Tuning a nanobody against a bacterial toxin

The surface covered by the binder on this bacterial toxin consists of helical stretches, a short strand and the loop at the start of the chain. It mixes leucines and aromatic rings with charged side chains of both signs. The binder is a nanobody, a single antibody domain with three variable loops, CDR1, CDR2 and CDR3. Every structure and every effect on binding described here is computed, and none is measured.

Target sequence: MTKLLRFTPAARADLAEIWDYTARNWDMDQADRYLDALHGICLSLAAGDTVSRPVDLRPGIRKARAGSHMAYVREGADTIDVIRILHQRQDVERHL

Starting nanobody: EVQLVESGGGLVQAGGSLRLSCVASGITIRNHWMAWYRQPPGNERDWVATIFRRTTFYADSVKGRFTVSRDNAKNTLYLQMNSLEPEDTATYYCWDYYTEIWGQGTLVTVSS

Here is the predicted structure of the unmutated complex.
Amino acid sequence: MTKLLRFTPAARADLAEIWDYTARNWDMDQADRYLDALHGICLSLAAGDTVSRPVDLRPGIRKARAGSHMAYVREGADTIDVIRILHQRQDVERHL
Amino acid sequence: EVQLVESGGGLVQAGGSLRLSCVASGITIRNHWMAWYRQPPGNERDWVATIFRRTTFYADSVKGRFTVSRDNAKNTLYLQMNSLEPEDTATYYCWDYYTEIWGQGTLVTVSS
């Protein structure tokens, strides 16, 4: 059973910034491909096809690797809420 | 009030084509993440395609056959469906990730 994928306002802003950064530093085609990969990981989480792991000291939040980023999600009975998509070297405590 | 209204569904023979429309009112969808989902008879809704800015994403089952697009002047999301198969039979819904609103759906029936 596939859960409904949702994005918080912060996660949508993260994705927009990732697209903008990638487009500026490489090109728009690479930005499109990278966002496709990020979106695909989120859909795989919603489908139950990708393993997520708990986040230390953040009950109810799980994480999964997505390229150079980590997707942080809250899993409900019927939904997967993407909370943030942060570069894997960002300080999680300051951003979560 | 924000509404999404799908249209363009119908009965088509396998191998045929249809273009679905989703007209938005009460919001401007220009830069929204939007998606098409479909619900086959007696089954759950499945993701079909997503569009964000110029970026489009497709389920493996529809890649190469379906194209999602947006006409900002008409505030309308489209799904062009080609090479239709009986397995594509479903009610098709548009979804706006921004407002978290579904449309009412449009039925597509593909006969063999």

Residues are numbered sequentially along each chain, without an antibody numbering scheme. Each step tries a mutation on the working design, the best one so far. The starting nanobody cannot be placed on the toxin with confidence, so its residues have no dependable contacts to describe.

Step 1. What does Arg54Lys do in the nanobody's CDR2, keeping a positive charge on a simpler side chain?

Result: The variant ranks worse. Its position on the toxin is also uncertain, so contacts offer no explanation.

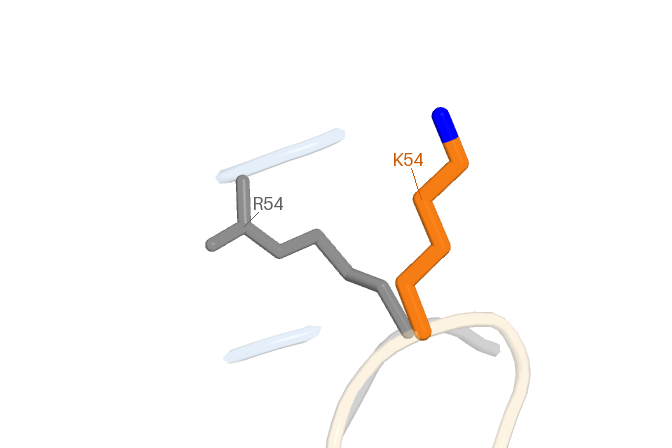
Arg54Lys, with the old binder overlaid on the new pose and no toxin residue near enough to draw; close-ups show the old side chain in gray, the new in orange and toxin residues in blue. Throughout, dashed lines are the polar contacts of just the one model drawn; some don't hold up in repeat predictions, and the text doesn't count them.

Step 2. How does the neighboring mutation Thr55Val fare, trading a hydroxyl for a methyl group of similar size?

Result: It is expected to hurt. Valine's side chain cannot form hydrogen bonds, but without a reliable complex that is only a possible cause.

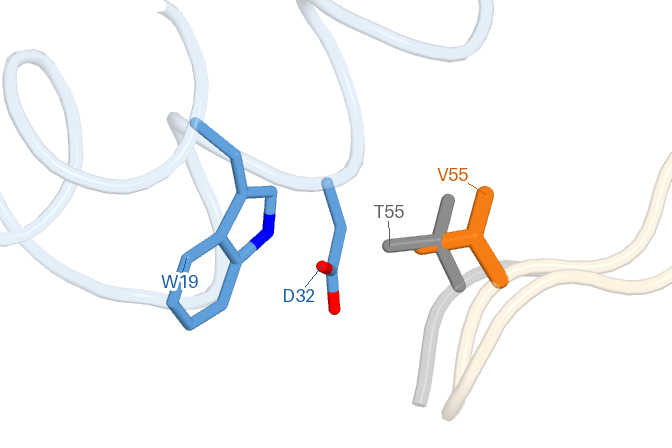
Thr55Val beside the toxin's Trp19 and Asp32.

Step 3. What happens when Arg53Glu reverses a charge in CDR2?

Result: The reversal is predicted to be damaging. The placement remains unsettled, and the nanobody keeps Arg53.

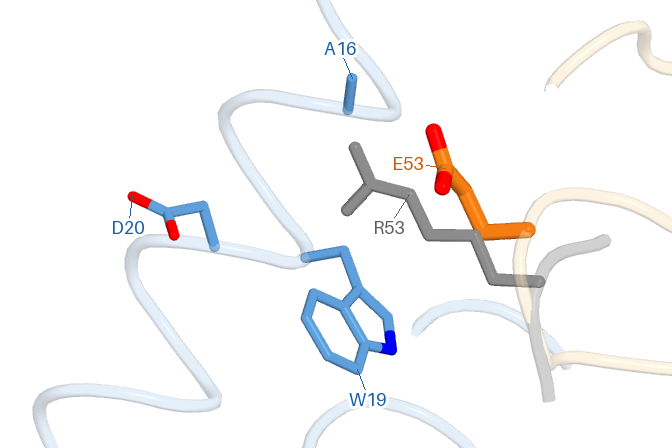
Arg53Glu with toxin residues Ala16, Trp19 and Asp20.

Step 4. In CDR3, what comes of Tyr97Lys, which replaces an aromatic ring with a flexible, positive chain?

Result: Lysine is inferior by the score, and no trustworthy binding arrangement emerges to show why.

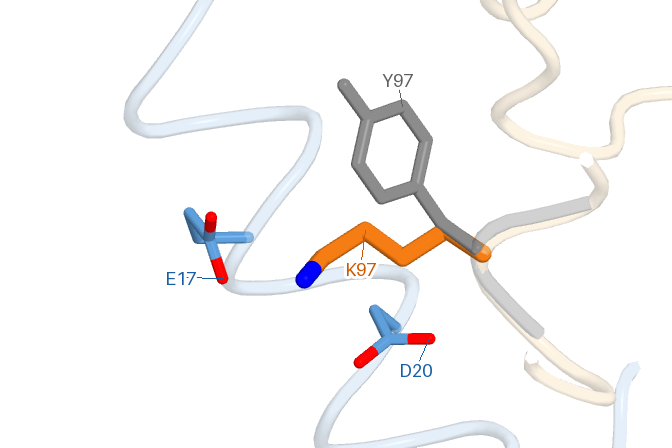
Tyr97Lys, with the old binder overlaid on the new pose, near the toxin's Glu17 and Asp20.

Step 5. How does Tyr98Leu, a smaller and purely hydrophobic side chain at the next CDR3 position, compare?

Result: The ranking is about level. Leu98 rests against the toxin's Arg12, but this contact brings no clear gain, and the working design stays as it is.

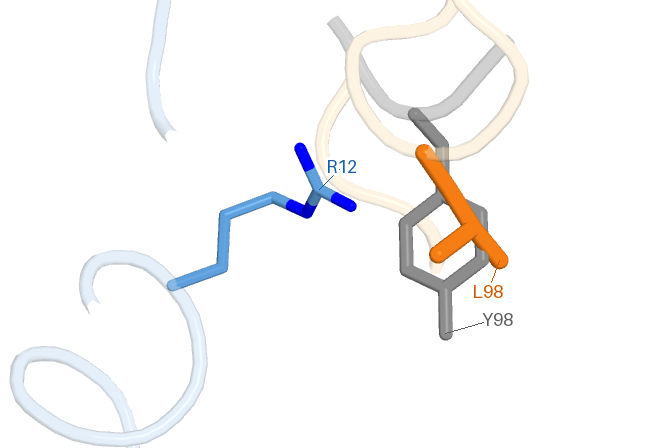
Tyr98Leu next to the toxin's Arg12.

Step 6. Back in CDR2, what is the effect of making position 54 negative with Arg54Glu?

Result: This is predicted to weaken binding. The model gives no dependable contacts to account for it.

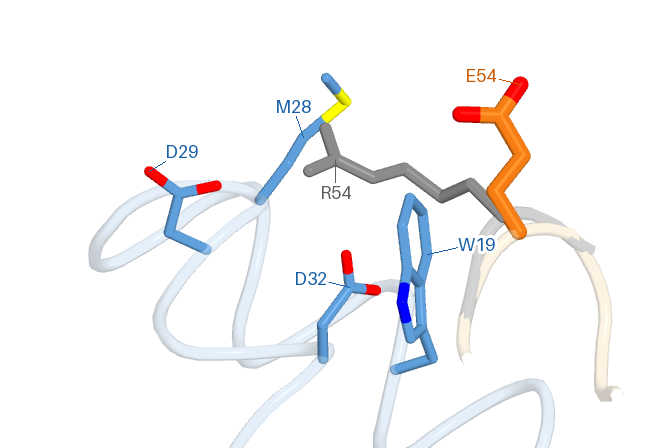
Arg54Glu with the toxin's Trp19, Met28, Asp29 and Asp32.

Step 7. And what of Arg54Asn, which puts a short, neutral amide there?

Result: Asparagine ranks worse as well. The complex is still too uncertain to interpret, and Arg54 stays.

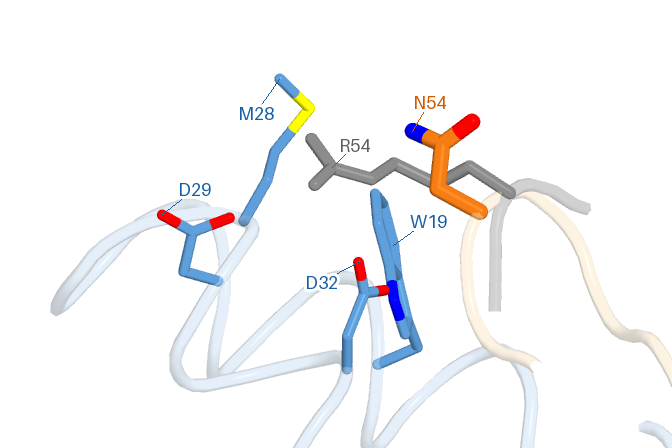
Arg54Asn near toxin residues Trp19, Met28, Asp29 and Asp32.

Step 8. What follows from Glu100Asn, which shortens a CDR3 side chain and removes its negative charge?

Result: The mutation is expected to hurt. With the nanobody's position unresolved, the loss cannot be traced to a particular contact.

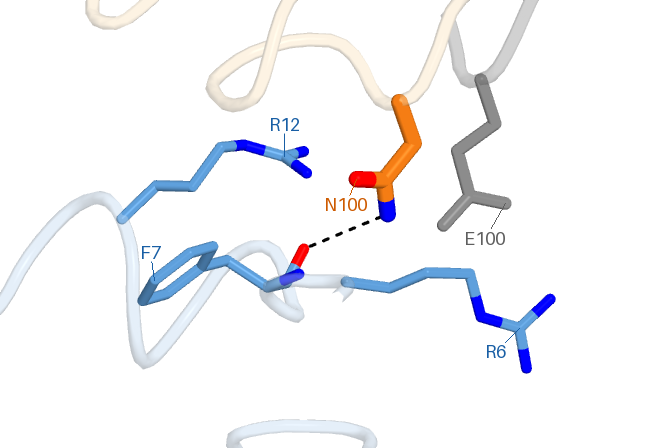
Glu100Asn with the toxin's Arg6, Phe7 and Arg12.

Step 9. How does CDR3 respond to Tyr98Asp, a short acid in place of a large ring?

Result: The variant ranks far better and becomes the working design. The nanobody now has a defined place on the toxin, where Asp98 lies against Arg12 and forms a salt bridge with it, a pairing of opposite charges. Leucine reached the same arginine without improving the design, which suggests that this spot rewards a polar partner more than simple contact.

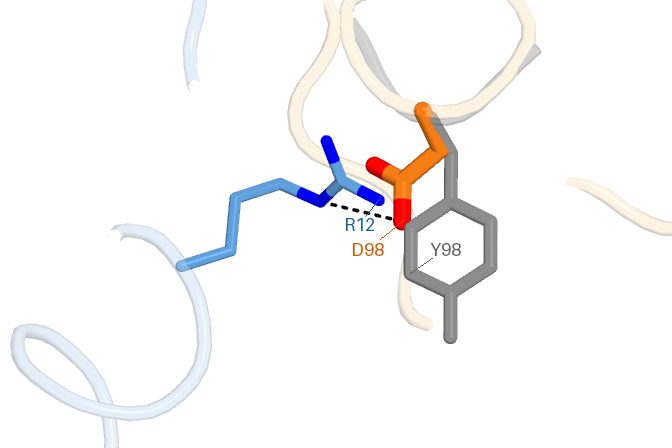
Tyr98Asp beside the toxin's Arg12.

Step 10. In the working design, Trp95 of CDR3 lies against the toxin's Leu4. What does shrinking it with Trp95Val do?

Result: Predicted binding weakens sharply. Val95 keeps no steady contact with the toxin, and the losses spread. The nanobody's Thr50 loses both its hydrogen bond and its packing with the toxin's His39, and Tyr97 leaves the toxin's Leu5. The large ring probably helps seat the whole binder as well as covering Leu4.

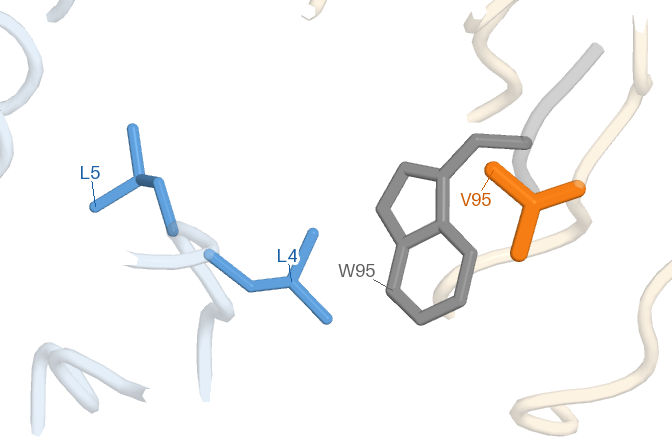
Trp95Val with toxin residues Leu4 and Leu5.

Step 11. Phe57 in CDR2 sits on the toxin's Leu35, Asp36 and His39. What is the effect of adding a hydroxyl with Phe57Tyr?

Result: The design ranks far worse, and its placement becomes unreliable. The ring may sit too snugly to accept an extra polar group, though no dependable structure confirms this.

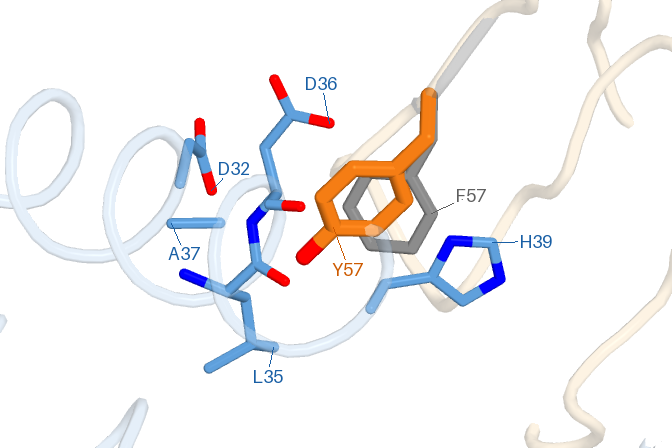
Phe57Tyr, overlaid on the earlier design's pose, with the toxin's Asp32, Leu35, Asp36, Ala37 and His39.

Step 12. The nanobody's Arg54 now touches the toxin's Trp19 and Met28 and forms salt bridges with Asp29 and Asp32. How does the branched, hydrophobic Arg54Ile compare?

Result: Isoleucine is inferior by the score. It only grazes Met28, and the salt bridges are gone. Losing these contacts is a plausible contributor, though it may not be the whole cause.

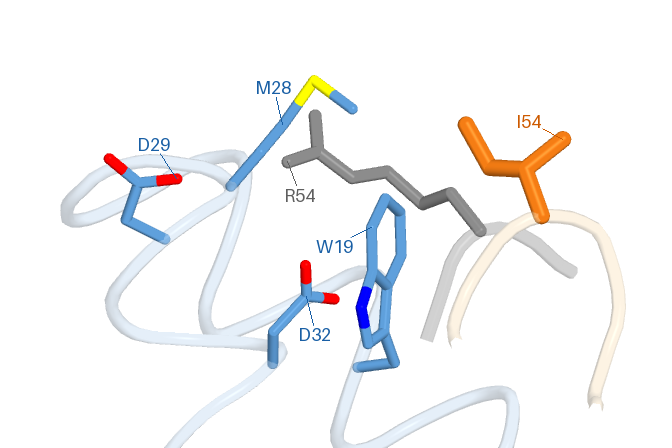
Arg54Ile among toxin residues Trp19, Met28, Asp29 and Asp32.

Step 13. Thr55 in CDR2 hydrogen bonds to the toxin's Trp19 and Asp32 and nestles against the latter. What happens with Thr55Leu?

Result: It is predicted to be severely damaging, and the binder can no longer be positioned with confidence. Leucine, like valine earlier, lacks the hydroxyl, and it is bulkier too. The two outcomes suggest a site suited to a small side chain that can hydrogen bond.

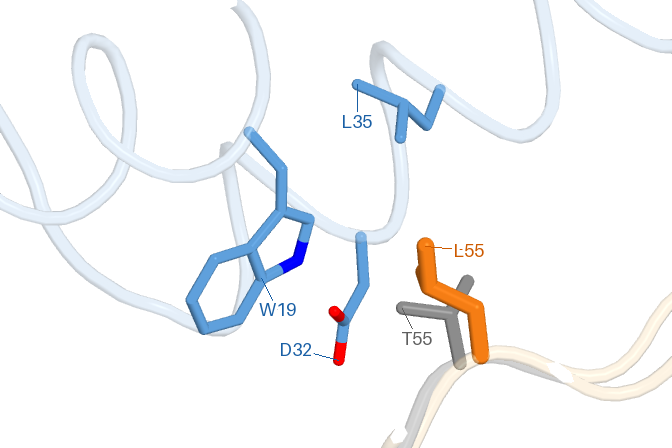
Thr55Leu with the toxin's Trp19, Asp32 and Leu35.

Step 14. What does Arg54Tyr do, putting a polar aromatic ring where arginine meets the toxin's Trp19, Met28, Asp29 and Asp32?

Result: The swap is predicted to be tolerated, ranking about the same, and Arg54 is retained. Yet Tyr54 makes no lasting contact with the toxin. Arginine's salt bridges therefore appear dispensable, and contacts alone do not explain why tyrosine holds level when the other replacements fall behind.

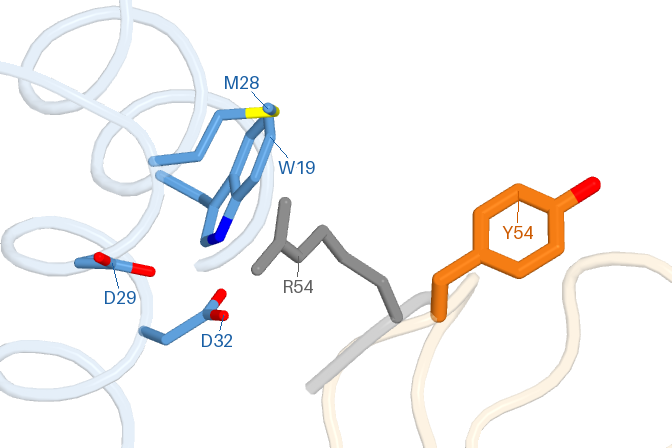
Arg54Tyr near the toxin's Trp19, Met28, Asp29 and Asp32.

Step 15. Trp33 in CDR1 presses against the toxin's Arg12, Leu15 and Leu35. How does the slimmer, more flexible side chain of Trp33Met fare?

Result: Methionine is predicted to strengthen binding and joins Asp98 in the working design. Met33 keeps the contact with Arg12 and reaches the toxin's Phe7, while giving up Leu15 and Leu35.

CDR2 adjusts too. Its Phe52 now touches Leu15, and its Arg53 settles against the toxin's Ala16 and hydrogen bonds to that residue's backbone, while Arg54 loses its salt bridge with Asp29. Removing the bulky ring may let CDR2 fit more closely against the helix.

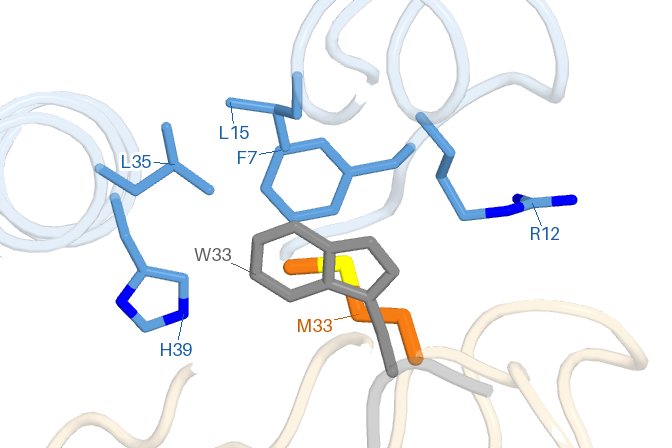
Trp33Met with toxin residues Phe7, Arg12, Leu15, Leu35 and His39.

Step 16. Tyr97 in CDR3 lies along the toxin's strand, touching Leu5, Arg6 and Phe7. What comes of Tyr97Arg?

Result: The variant is far inferior by the score and has no reliable placement. Lysine also did worse here. Both remove a ring suited to hydrophobic neighbors, and both would bring a positive charge near the toxin's Arg6, so either effect could be responsible.

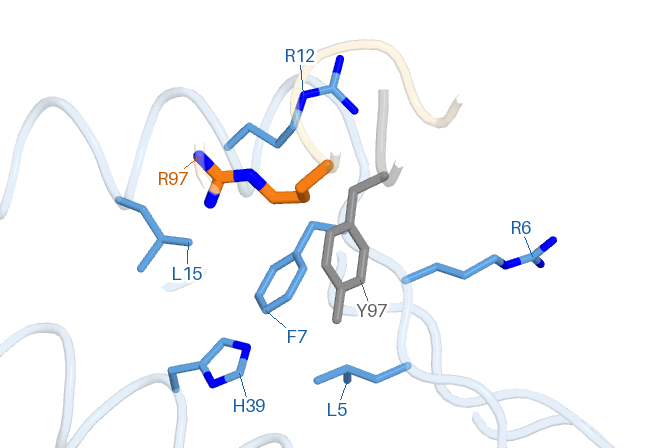
Tyr97Arg with the toxin's Leu5, Arg6, Phe7, Arg12, Leu15 and His39.

Step 17. With Met33 in place, the nanobody's Phe57 still covers the toxin's Leu35, Asp36 and His39. How does Phe57Tyr do in this setting?

Result: It again ranks worse, though less drastically. Tyr57 keeps the same partners, but the nanobody's Phe52 loses touch with Leu35. The hydroxyl gains no hydrogen bond to the toxin and may disturb the neighboring packing.

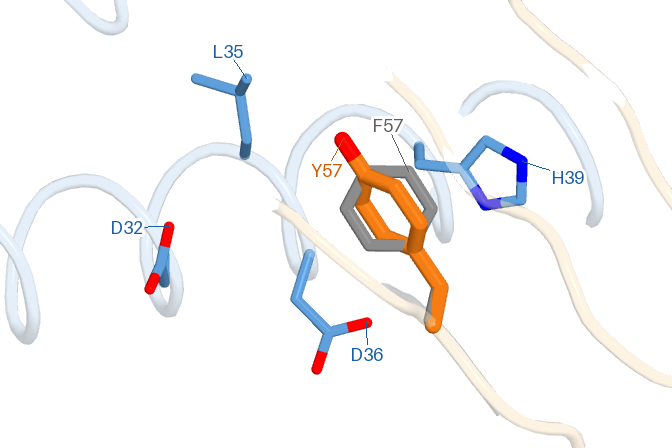
Phe57Tyr beside toxin residues Asp32, Leu35, Asp36 and His39.

Step 18. What happens when Tyr97Phe removes the hydroxyl from the ring that contacts the toxin's Leu5, Arg6 and Phe7?

Result: Little change is expected, and Tyr97 stays. Phe97 holds on to Leu5 and Phe7 but no longer touches Arg6. The ring, rather than the hydroxyl, seems to be what this position needs.

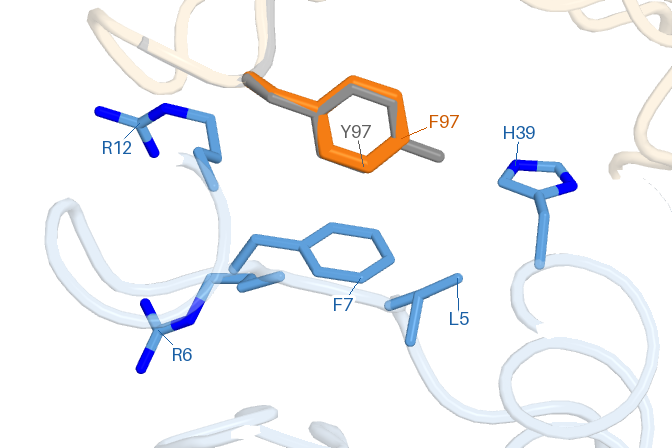
Tyr97Phe with the toxin's Leu5, Arg6, Phe7, Arg12 and His39.

Step 19. The nanobody's Asp98 touches the toxin's Arg12 and forms a salt bridge with it. What does Asp98Asn do, keeping the shape but removing the charge?

Result: The neutral amide is predicted to be tolerated, with no clear gain or loss, so Asp98 is kept. Asn98 still lies against Arg12 and hydrogen bonds to it. A short side chain able to accept a hydrogen bond appears sufficient, even without a full charge.

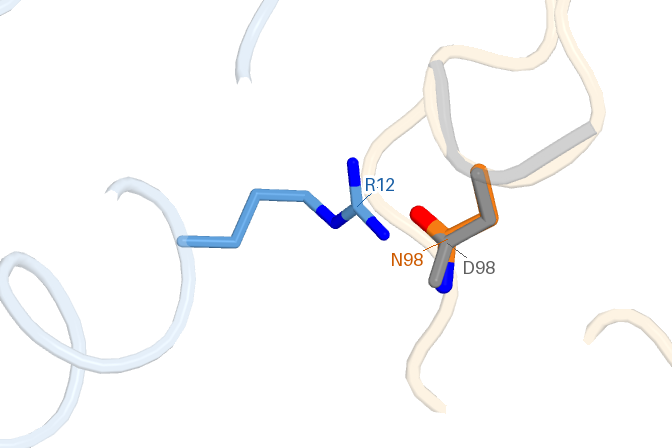
Asp98Asn next to the toxin's Arg12.

The best design overall is Trp33Met + Tyr98Asp. It ranks far better than the starting nanobody, and its interface is predicted with confidence.

Final nanobody: EVQLVESGGGLVQAGGSLRLSCVASGITIRNHMMAWYRQPPGNERDWVATIFRRTTFYADSVKGRFTVSRDNAKNTLYLQMNSLEPEDTATYYCWDYDTEIWGQGTLVTVSS

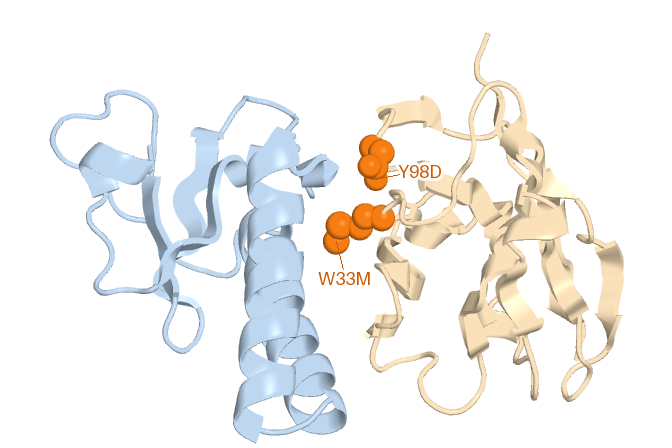
The whole final complex, with the toxin in pale blue, the nanobody in pale orange and the side chains that differ from the start as orange spheres.

What does this toxin want from a binder? At its Arg12, the predictions favor a short polar partner at nanobody position 98, either aspartate or asparagine, with a flexible methionine rather than tryptophan at 33. Along the toxin's strand they favor aromatic rings: Trp95 against Leu4, and tyrosine or phenylalanine at 97 against Leu5 and Phe7. The nanobody's Glu100 forms a salt bridge with the strand's Arg6, which may explain why asparagine did worse there.

On the toxin's helices, the predictions favor Phe57 over Leu35, Asp36 and His39, and the small hydroxyl of Thr55 between Trp19 and Asp32. The nanobody's Arg53 pairs with Asp20 in the final model, consistent with the poor showing of glutamate at that position. Arg54 pairs with Asp32, although tyrosine does about as well.

Other modelled contacts were never tested by mutation. The nanobody's Phe52 touches Arg12, Leu15, Ala16 and Leu35, and its Thr50 hydrogen bonds to His39. From the framework, Trp47 meets the toxin's His39 and Leu43, Trp102 meets Leu4, and Glu44 hydrogen bonds to the backbone of Thr2.

In the nanobody, the predictions argue against shrinking Trp95 to valine, putting a positive side chain at 97, adding a hydroxyl at 57, making 55 hydrophobic or making 53 or 54 acidic. Lysine, asparagine and isoleucine at 54 are also disfavored.